Engineer: The target is a DUF1857-domain-containing protein from Mycena, possibly just one domain of it: MSSAFAATRPVNPPDAQPVLTEKHLWQGLEYRARNPALFLPNVPASKLITDGGNKIVQELTVENEERTETEVLTETIQAHPSTIMYHDVSNGLRIVTVMSRGAAGELLLTFSFANRELPASKPKPTPEEENARLGKVLEKTIAMFREMVSEGKL

The starting design is this minibinder: SKQTAEEFRKEFFEKNKGKDYSPEELNKKFIEALQKFFENNGKKIEKPHLELFKEVFLRKAKKLDKSKDKEEGWKKFEKDMKLYDKSLEKLLQ

This is the structural model for those sequences.
Amino acid sequence: MSSAFAATRPVNPPDAQPVLTEKHLWQGLEYRARNPALFLPNVPASKLITDGGNKIVQELTVENEERTETEVLTETIQAHPSTIMYHDVSNGLRIVTVMSRGAAGELLLTFSFANRELPASKPKPTPEEENARLGKVLEKTIAMFREMVSEGKL
Amino acid sequence: SKQTAEEFRKEFFEKNKGKDYSPEELNKKFIEALQKFFENNGKKIEKPHLELFKEVFLRKAKKLDKSKDKEEGWKKFEKDMKLYDKSLEKLLQ
């Protein structure tokens, strides 16, 4: 059984400091793309194979909670600066990251996935559960970018 | 006085080998030691990365707790954590 979902969070919620610019956000996404082990708890290691700037191929060492073994997967990333980033993983998982703006001009970040394998032994999560889970991933990612800006790393 | 991520990991796992800690107790000790590791290197590990490693370590500590062979499980736990040495070194830069 496979699933797909997308979630959006504001980049700069009320009282956010420092305020992340569009440039900060994109630079953060470029950093995350090349350093997944600093962002993803189930990816202990990665190895860049090629880095063409807007096209990256890398190996991911991935842990599965249901299996006792790690897997090495290939990820291809295609980036369109300041707009959208595609991640295609060799196990069929597809992730799309989108920078956009709401009606008031506020900066938004969307993570989406398709072809995510669901364990047959577990009930399918509700949309509310998926939004909460993926929303936490978004919020943690944005918090990491904000901290990097505070440290002068972005 | 600078300690590498590899030295930190080996010291932590040797020091706590054979102790009867719950996964939560072991994780608390790991996080305290990790903070000191960064401090001893003249750095501070920031909250988002601290929470990342807290989640990673706790998940593995729970897996060890369910292991039938504790000695083998402890060795595998350290081997799995070795994969993060490079990430920790990067955060120290």

How does it sit?

Analyst: Its third and fourth helices form most of the interface. Binder Leu52 rests among target Leu38, Phe39, Pro41 and Met144, while binder Leu83 and Tyr84 cover target Pro44. Binder Glu55, Arg59 and Lys60 form salt bridges with target Lys140, Glu65 and Glu63, respectively. All structures and binding outcomes here are computed, and none has been measured.

Engineer: Assess whether K90T damages binding to the target.

Analyst: It doesn't; predicted binding is stable. On the binder's fourth helix, threonine keeps lysine's contact with target Leu38 but drops its hydrogen bond to Asn35, which therefore seems dispensable. The starting design remains the running best.

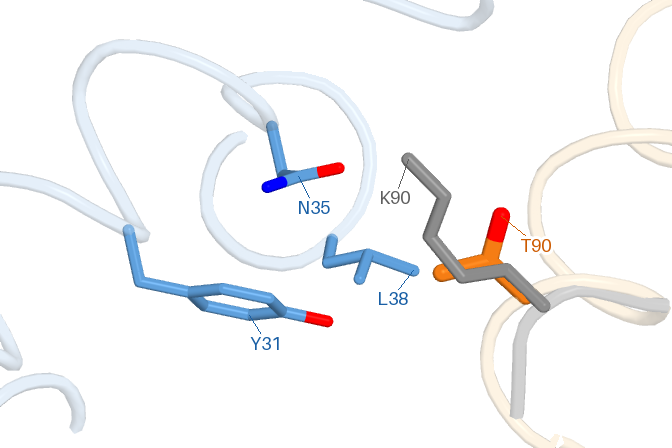
K90T near target Tyr31, Asn35 and Leu38, with the old side chain gray, the new one orange and target residues blue. Throughout, dashed lines are the polar contacts of just the one model drawn; some don't hold up in repeat predictions, and the text doesn't count them.

Engineer: Suppose L52Y were present. Would this become a poorer binder?

Analyst: Yes, a poorer one in the predictions. Tyrosine adds hydrogen bonds to the backbone of target Ala37 and Leu40 but loses Met144. Leucine's fit across this nonpolar patch probably matters more than extra polar bonds.

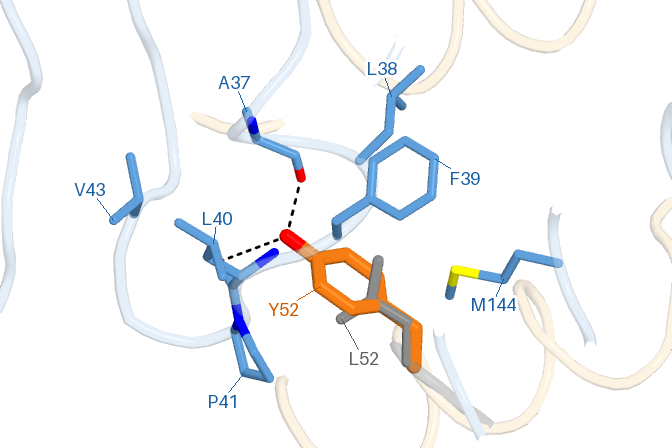
L52Y among target Ala37, Leu38, Phe39, Leu40, Pro41 and Met144.

Engineer: Does the L83V variant bind more tightly than the running best?

Analyst: No; predicted binding is weaker. Valine still meets target Pro44, and binder Asp80 is no longer close to the like charge of target Glu63. The contacts don't explain the loss, though the shorter side chain may cover Pro44 less well.

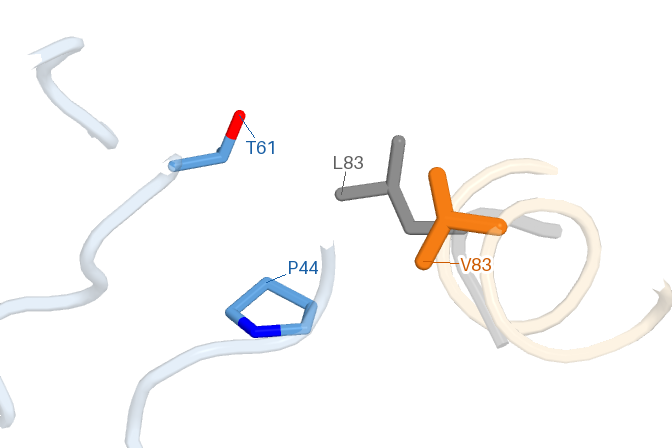
L83V beside target Pro44 and Thr61.

Engineer: Assess whether L52V/E55Y/R59Q/Y84A damages binding.

Analyst: It does; predicted binding suffers badly, and no reliable placement emerges. The variant shrinks binder Leu52, removes the charges that paired with target Lys140 and Glu65, and strips away the tyrosine over target Pro44. No single mutation can be blamed.

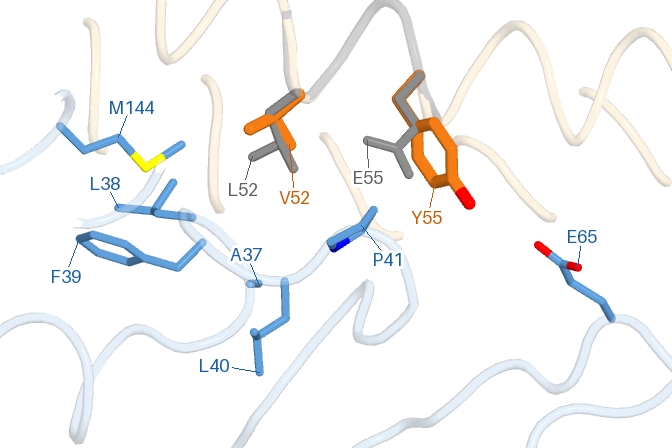
L52V and E55Y laid onto the earlier design's pose, near target Leu38, Phe39, Pro41 and Met144.

Engineer: Suppose H49P/L52D/E55M/R59E were present. Would this be a poorer binder?

Analyst: Yes, a far poorer one by prediction, with its position on the target uncertain. Proline could distort the third helix, aspartate brings charge to the nonpolar patch, methionine cannot pair with target Lys140, and glutamate would face target Glu65. Any of these might contribute.

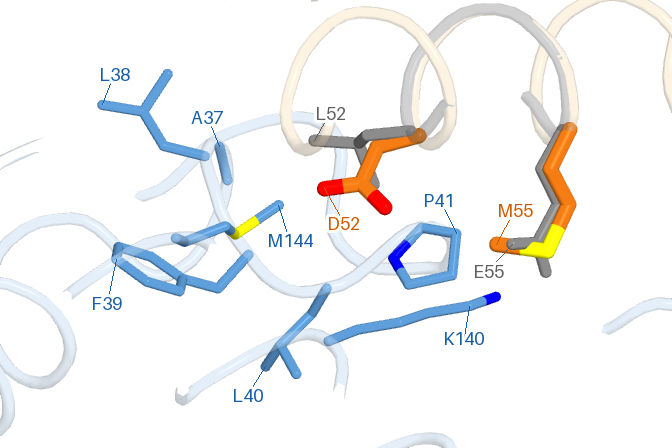
L52D and E55M laid onto the earlier design's pose, near target Phe39, Pro41, Lys140 and Met144.

Engineer: Does the E46D/E55D/V56M/L91E variant bind more tightly than the running best?

Analyst: No; computed binding is weaker. Binder Asp46 remains near acidic target Glu151. Binder Asp55 keeps the salt bridge to target Lys140 but leaves Pro41, while binder Met56 and Glu91 only graze target Pro41 and Leu38, respectively. The thinner nonpolar contact plausibly outweighs a new hydrogen bond from binder His49 to target Leu38's backbone.

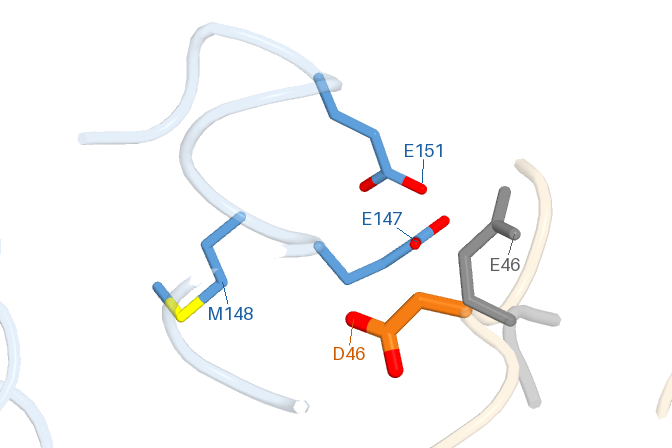
E46D beside target Glu147, Met148 and Glu151.

Engineer: Assess whether L52T damages binding.

Analyst: It does; modelled binding suffers. Threonine touches target Leu38 and hydrogen-bonds to its backbone, but gives up Phe39, Pro41 and Met144. Binder Glu46 gains a salt bridge to target Lys153, apparently too little compensation. As with tyrosine, a polar bond doesn't seem to replace leucine's fit.

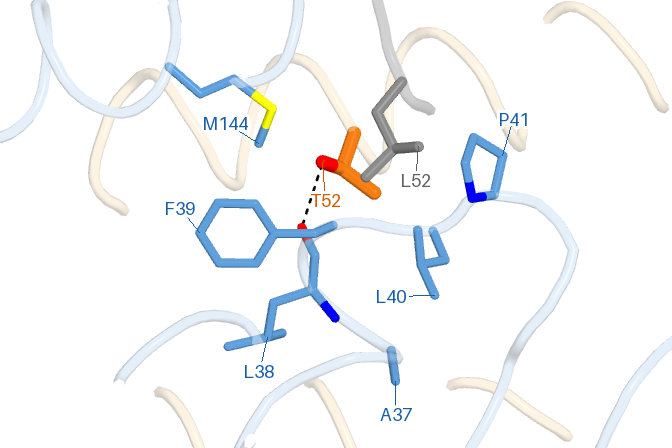
L52T among target Leu38, Phe39, Pro41 and Met144.

Engineer: Suppose L52K/K63L/S87G/K90R were present. Would this be a poorer binder?

Analyst: Yes, a much poorer one in the predictions, which yield no trustworthy complex. Lysine puts charge where leucine met the nonpolar patch, and glycine may loosen the fourth helix. The old binder Lys63 and Ser87 only brushed the target, while Lys90 reached target Asn35 and Leu38. The effects can't be separated.

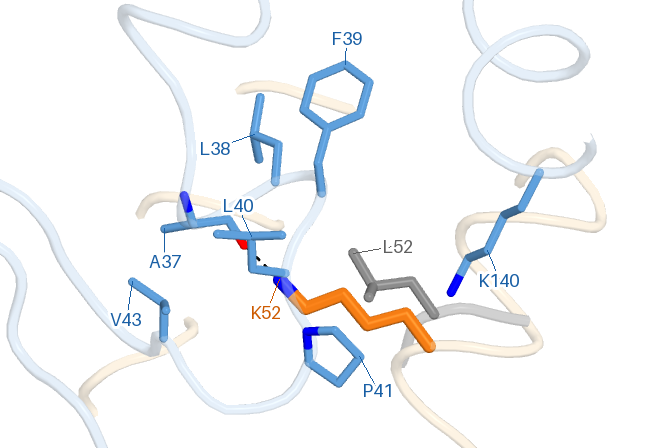
L52K near target Leu38, Phe39, Pro41 and Lys140.

Engineer: Does the E46S variant bind more tightly than the running best?

Analyst: Yes, it is predicted to. Binder Glu46, in the loop before the third helix, sat against target Glu147 and Glu151. Neutral serine still touches Glu147 and presumably relieves the repulsion. Binder His49 also gains a hydrogen bond to target Leu38's backbone. This becomes the running best.

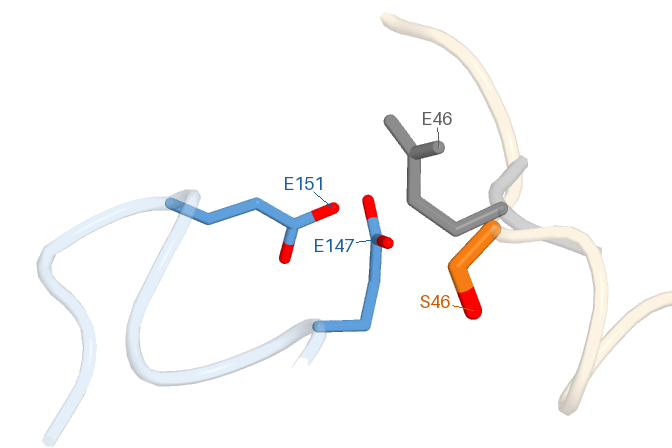
E46S beside target Glu147 and Glu151.

Engineer: Assess whether L83Q damages binding.

Analyst: It does; predicted binding suffers. Glutamine still meets target Pro44, but binder Leu52 loses target Phe39. Taken with valine's result, this suggests the site prefers leucine's combination of reach and nonpolar surface.

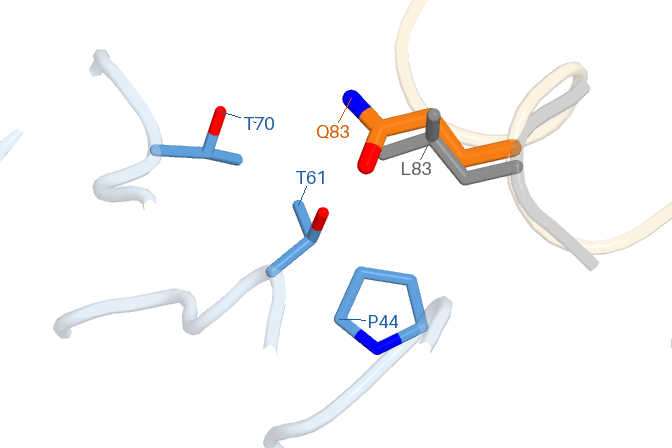
L83Q near target Pro44, Thr61 and Thr70.

Engineer: Suppose Y84E/K86H/S87W/K90H were present. Would this be a poorer binder?

Analyst: Yes, far poorer by prediction. Binder Trp87 gains contact with target Asn35, Ala37, Leu38 and Pro44, binder His90 hydrogen-bonds to target Tyr31, and binder His86 makes no lasting contact. However, binder Glu84 loses tyrosine's hydrogen bond to target Pro41's backbone and hardly reaches Pro44. Binder Arg59 and His49 lose polar bonds too, so the additions may come at the expense of the existing fit.

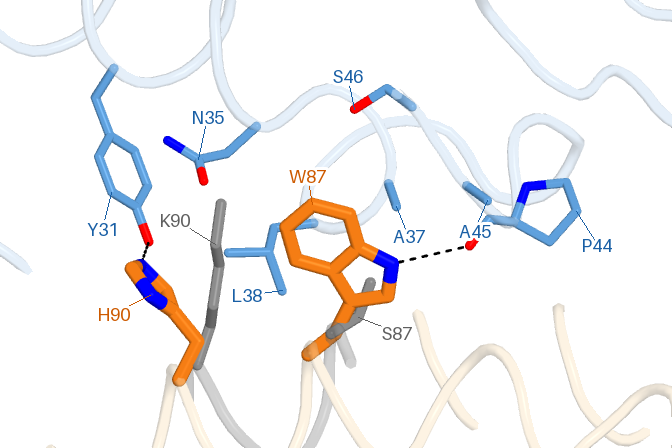
S87W and K90H near target Tyr31, Asn35, Ala37, Leu38 and Pro44.

Engineer: Does the Y84R variant bind more tightly than the running best?

Analyst: Yes, modelled binding is tighter. Like tyrosine, arginine lies against target Pro44 and hydrogen-bonds to Pro41's backbone. It also forms a salt bridge with target Glu63, the likely source of the gain. The running best now carries E46S/Y84R.

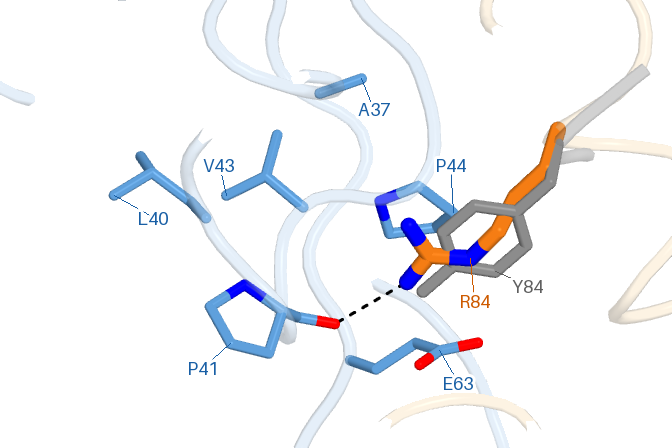
Y84R beside target Pro41, Pro44 and Glu63.

Engineer: Assess whether K44L/V56T/L83I/R84E damages binding.

Analyst: It does; computed binding suffers severely. Binder Glu84 keeps contact with target Pro44 but loses the bonds to Pro41 and Glu63. Binder Thr56 only skims target Pro41, Leu44 loses lysine's faint contact with target Glu151, and Ile83 meets target Pro44 and Ala45. The charge reversal is a reasonable suspect, though it isn't isolated.

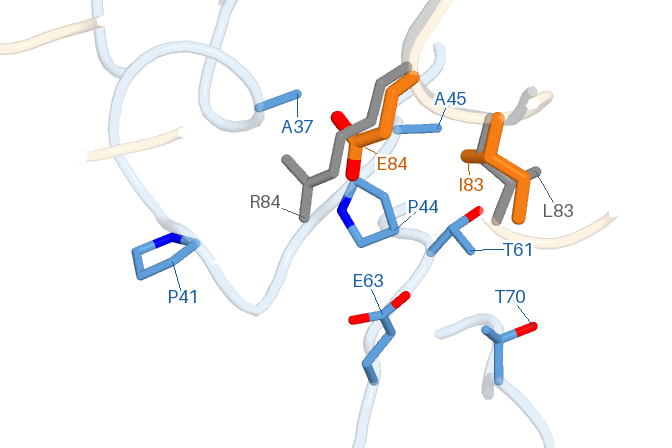
R84E and L83I near target Pro41, Pro44, Ala45 and Glu63.

Engineer: Suppose L88I were present. Would this be a poorer binder?

Analyst: No, it is expected to bind about as well as before. Neither residue makes consistent contact with the target from this spot on the fourth helix, which may explain the tolerance. The running best keeps leucine.

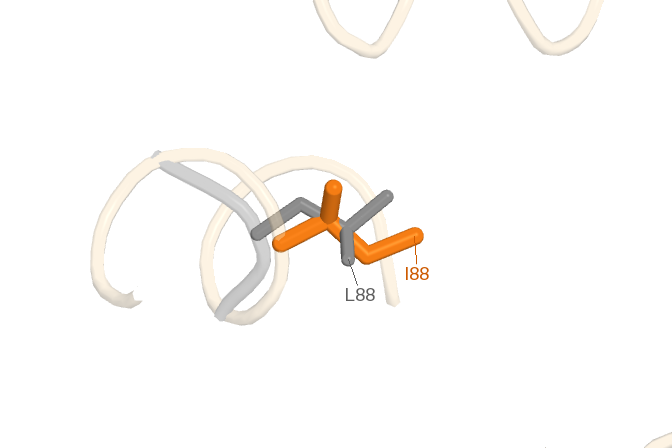
L88I, with no target residue close enough to be drawn.

Engineer: Does the P48S/V56I/K63R/S87A variant bind more tightly than the running best?

Analyst: Yes, it is predicted to bind more tightly. Binder Ser48 gives up target Ala143 but keeps Met144 and hydrogen-bonds to Glu147 through both side chain and backbone, donor roles proline cannot fill. Binder Ser46 now bonds to Glu147 too. Binder Arg63 gains a salt bridge with target Glu65 and contact with Thr68. Binder Ile56 maintains contact with target Pro41, and Ala87, like serine, touches only lightly. The credit belongs to the group, which joins the running best.

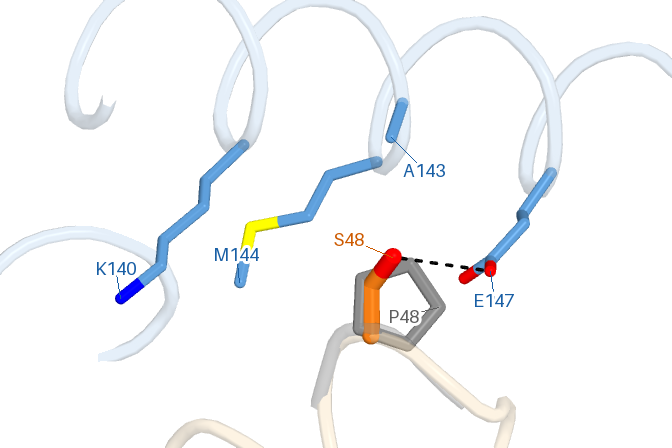
P48S near target Ala143, Met144 and Glu147.

Engineer: Assess whether E14K/K76E/R84Y/K86N damages binding.

Analyst: It does; predicted binding suffers. Binder Tyr84 retains target Pro41 and Pro44 but replaces the salt bridge to Glu63 with a hydrogen bond. Binder positions 14 and 86 stay clear of the target, and Glu76 loses lysine's slight contact with target Thr68. The result fits the earlier preference for arginine, though the other mutations may contribute.

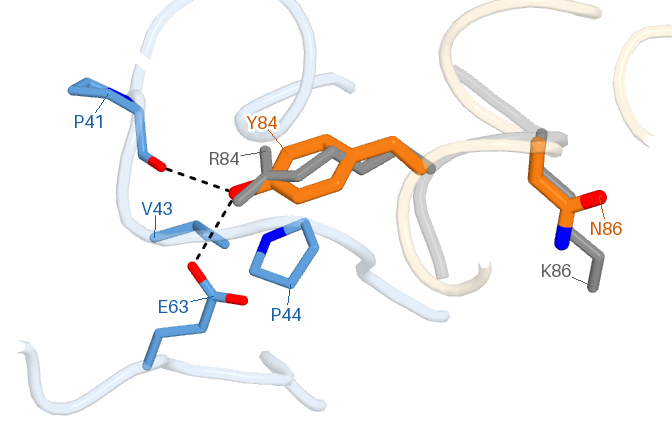
R84Y and K86N, with target Pro41, Val43, Pro44 and Glu63.

Engineer: Which design is best overall?

Analyst: The one carrying E46S/P48S/V56I/K63R/Y84R/S87A. It is predicted to bind far better than the start, with a confidently modelled interface. Its sequence is: SKQTAEEFRKEFFEKNKGKDYSPEELNKKFIEALQKFFENNGKKISKSHLELFKEIFLRKAKRLDKSKDKEEGWKKFEKDMKLRDKALEKLLQ

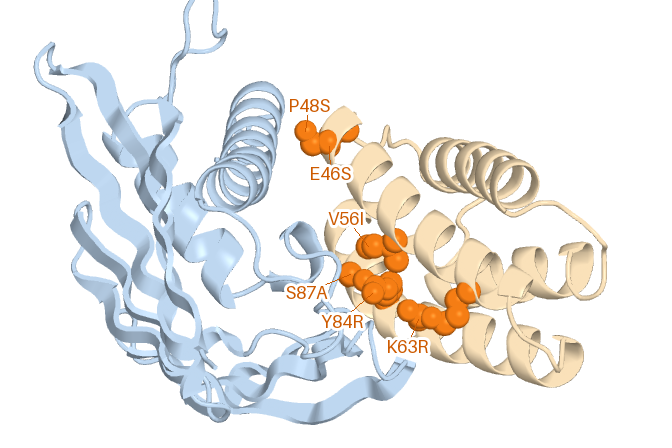
The whole final complex, with the target pale blue, the binder pale orange and side chains that differ from the start as orange spheres.

Engineer: What does this target want from a binder?

Analyst: The predictions favor a well-fitted nonpolar center. That means leucine at binder position 52 against target Leu38, Phe39, Pro41 and Met144, and leucine at 83 against target Pro44. Binder Ile56 and Leu91 extend that surface, while Glu55 pairs with target Lys140, though these three were never changed alone.

Around the center, they favor partners for the target's acidic residues. Arginine at binder position 84 reaches target Glu63 while holding Pro41 and Pro44. Neutral serine suits binder position 46, near target Glu147. Serine at 48 and arginine at 63, facing target Glu147 and Glu65, have support only as part of a group.

They disfavor trading the central leucines for smaller, bulkier or polar side chains, even when hydrogen bonds are gained, and placing acidic residues opposite the target's glutamates.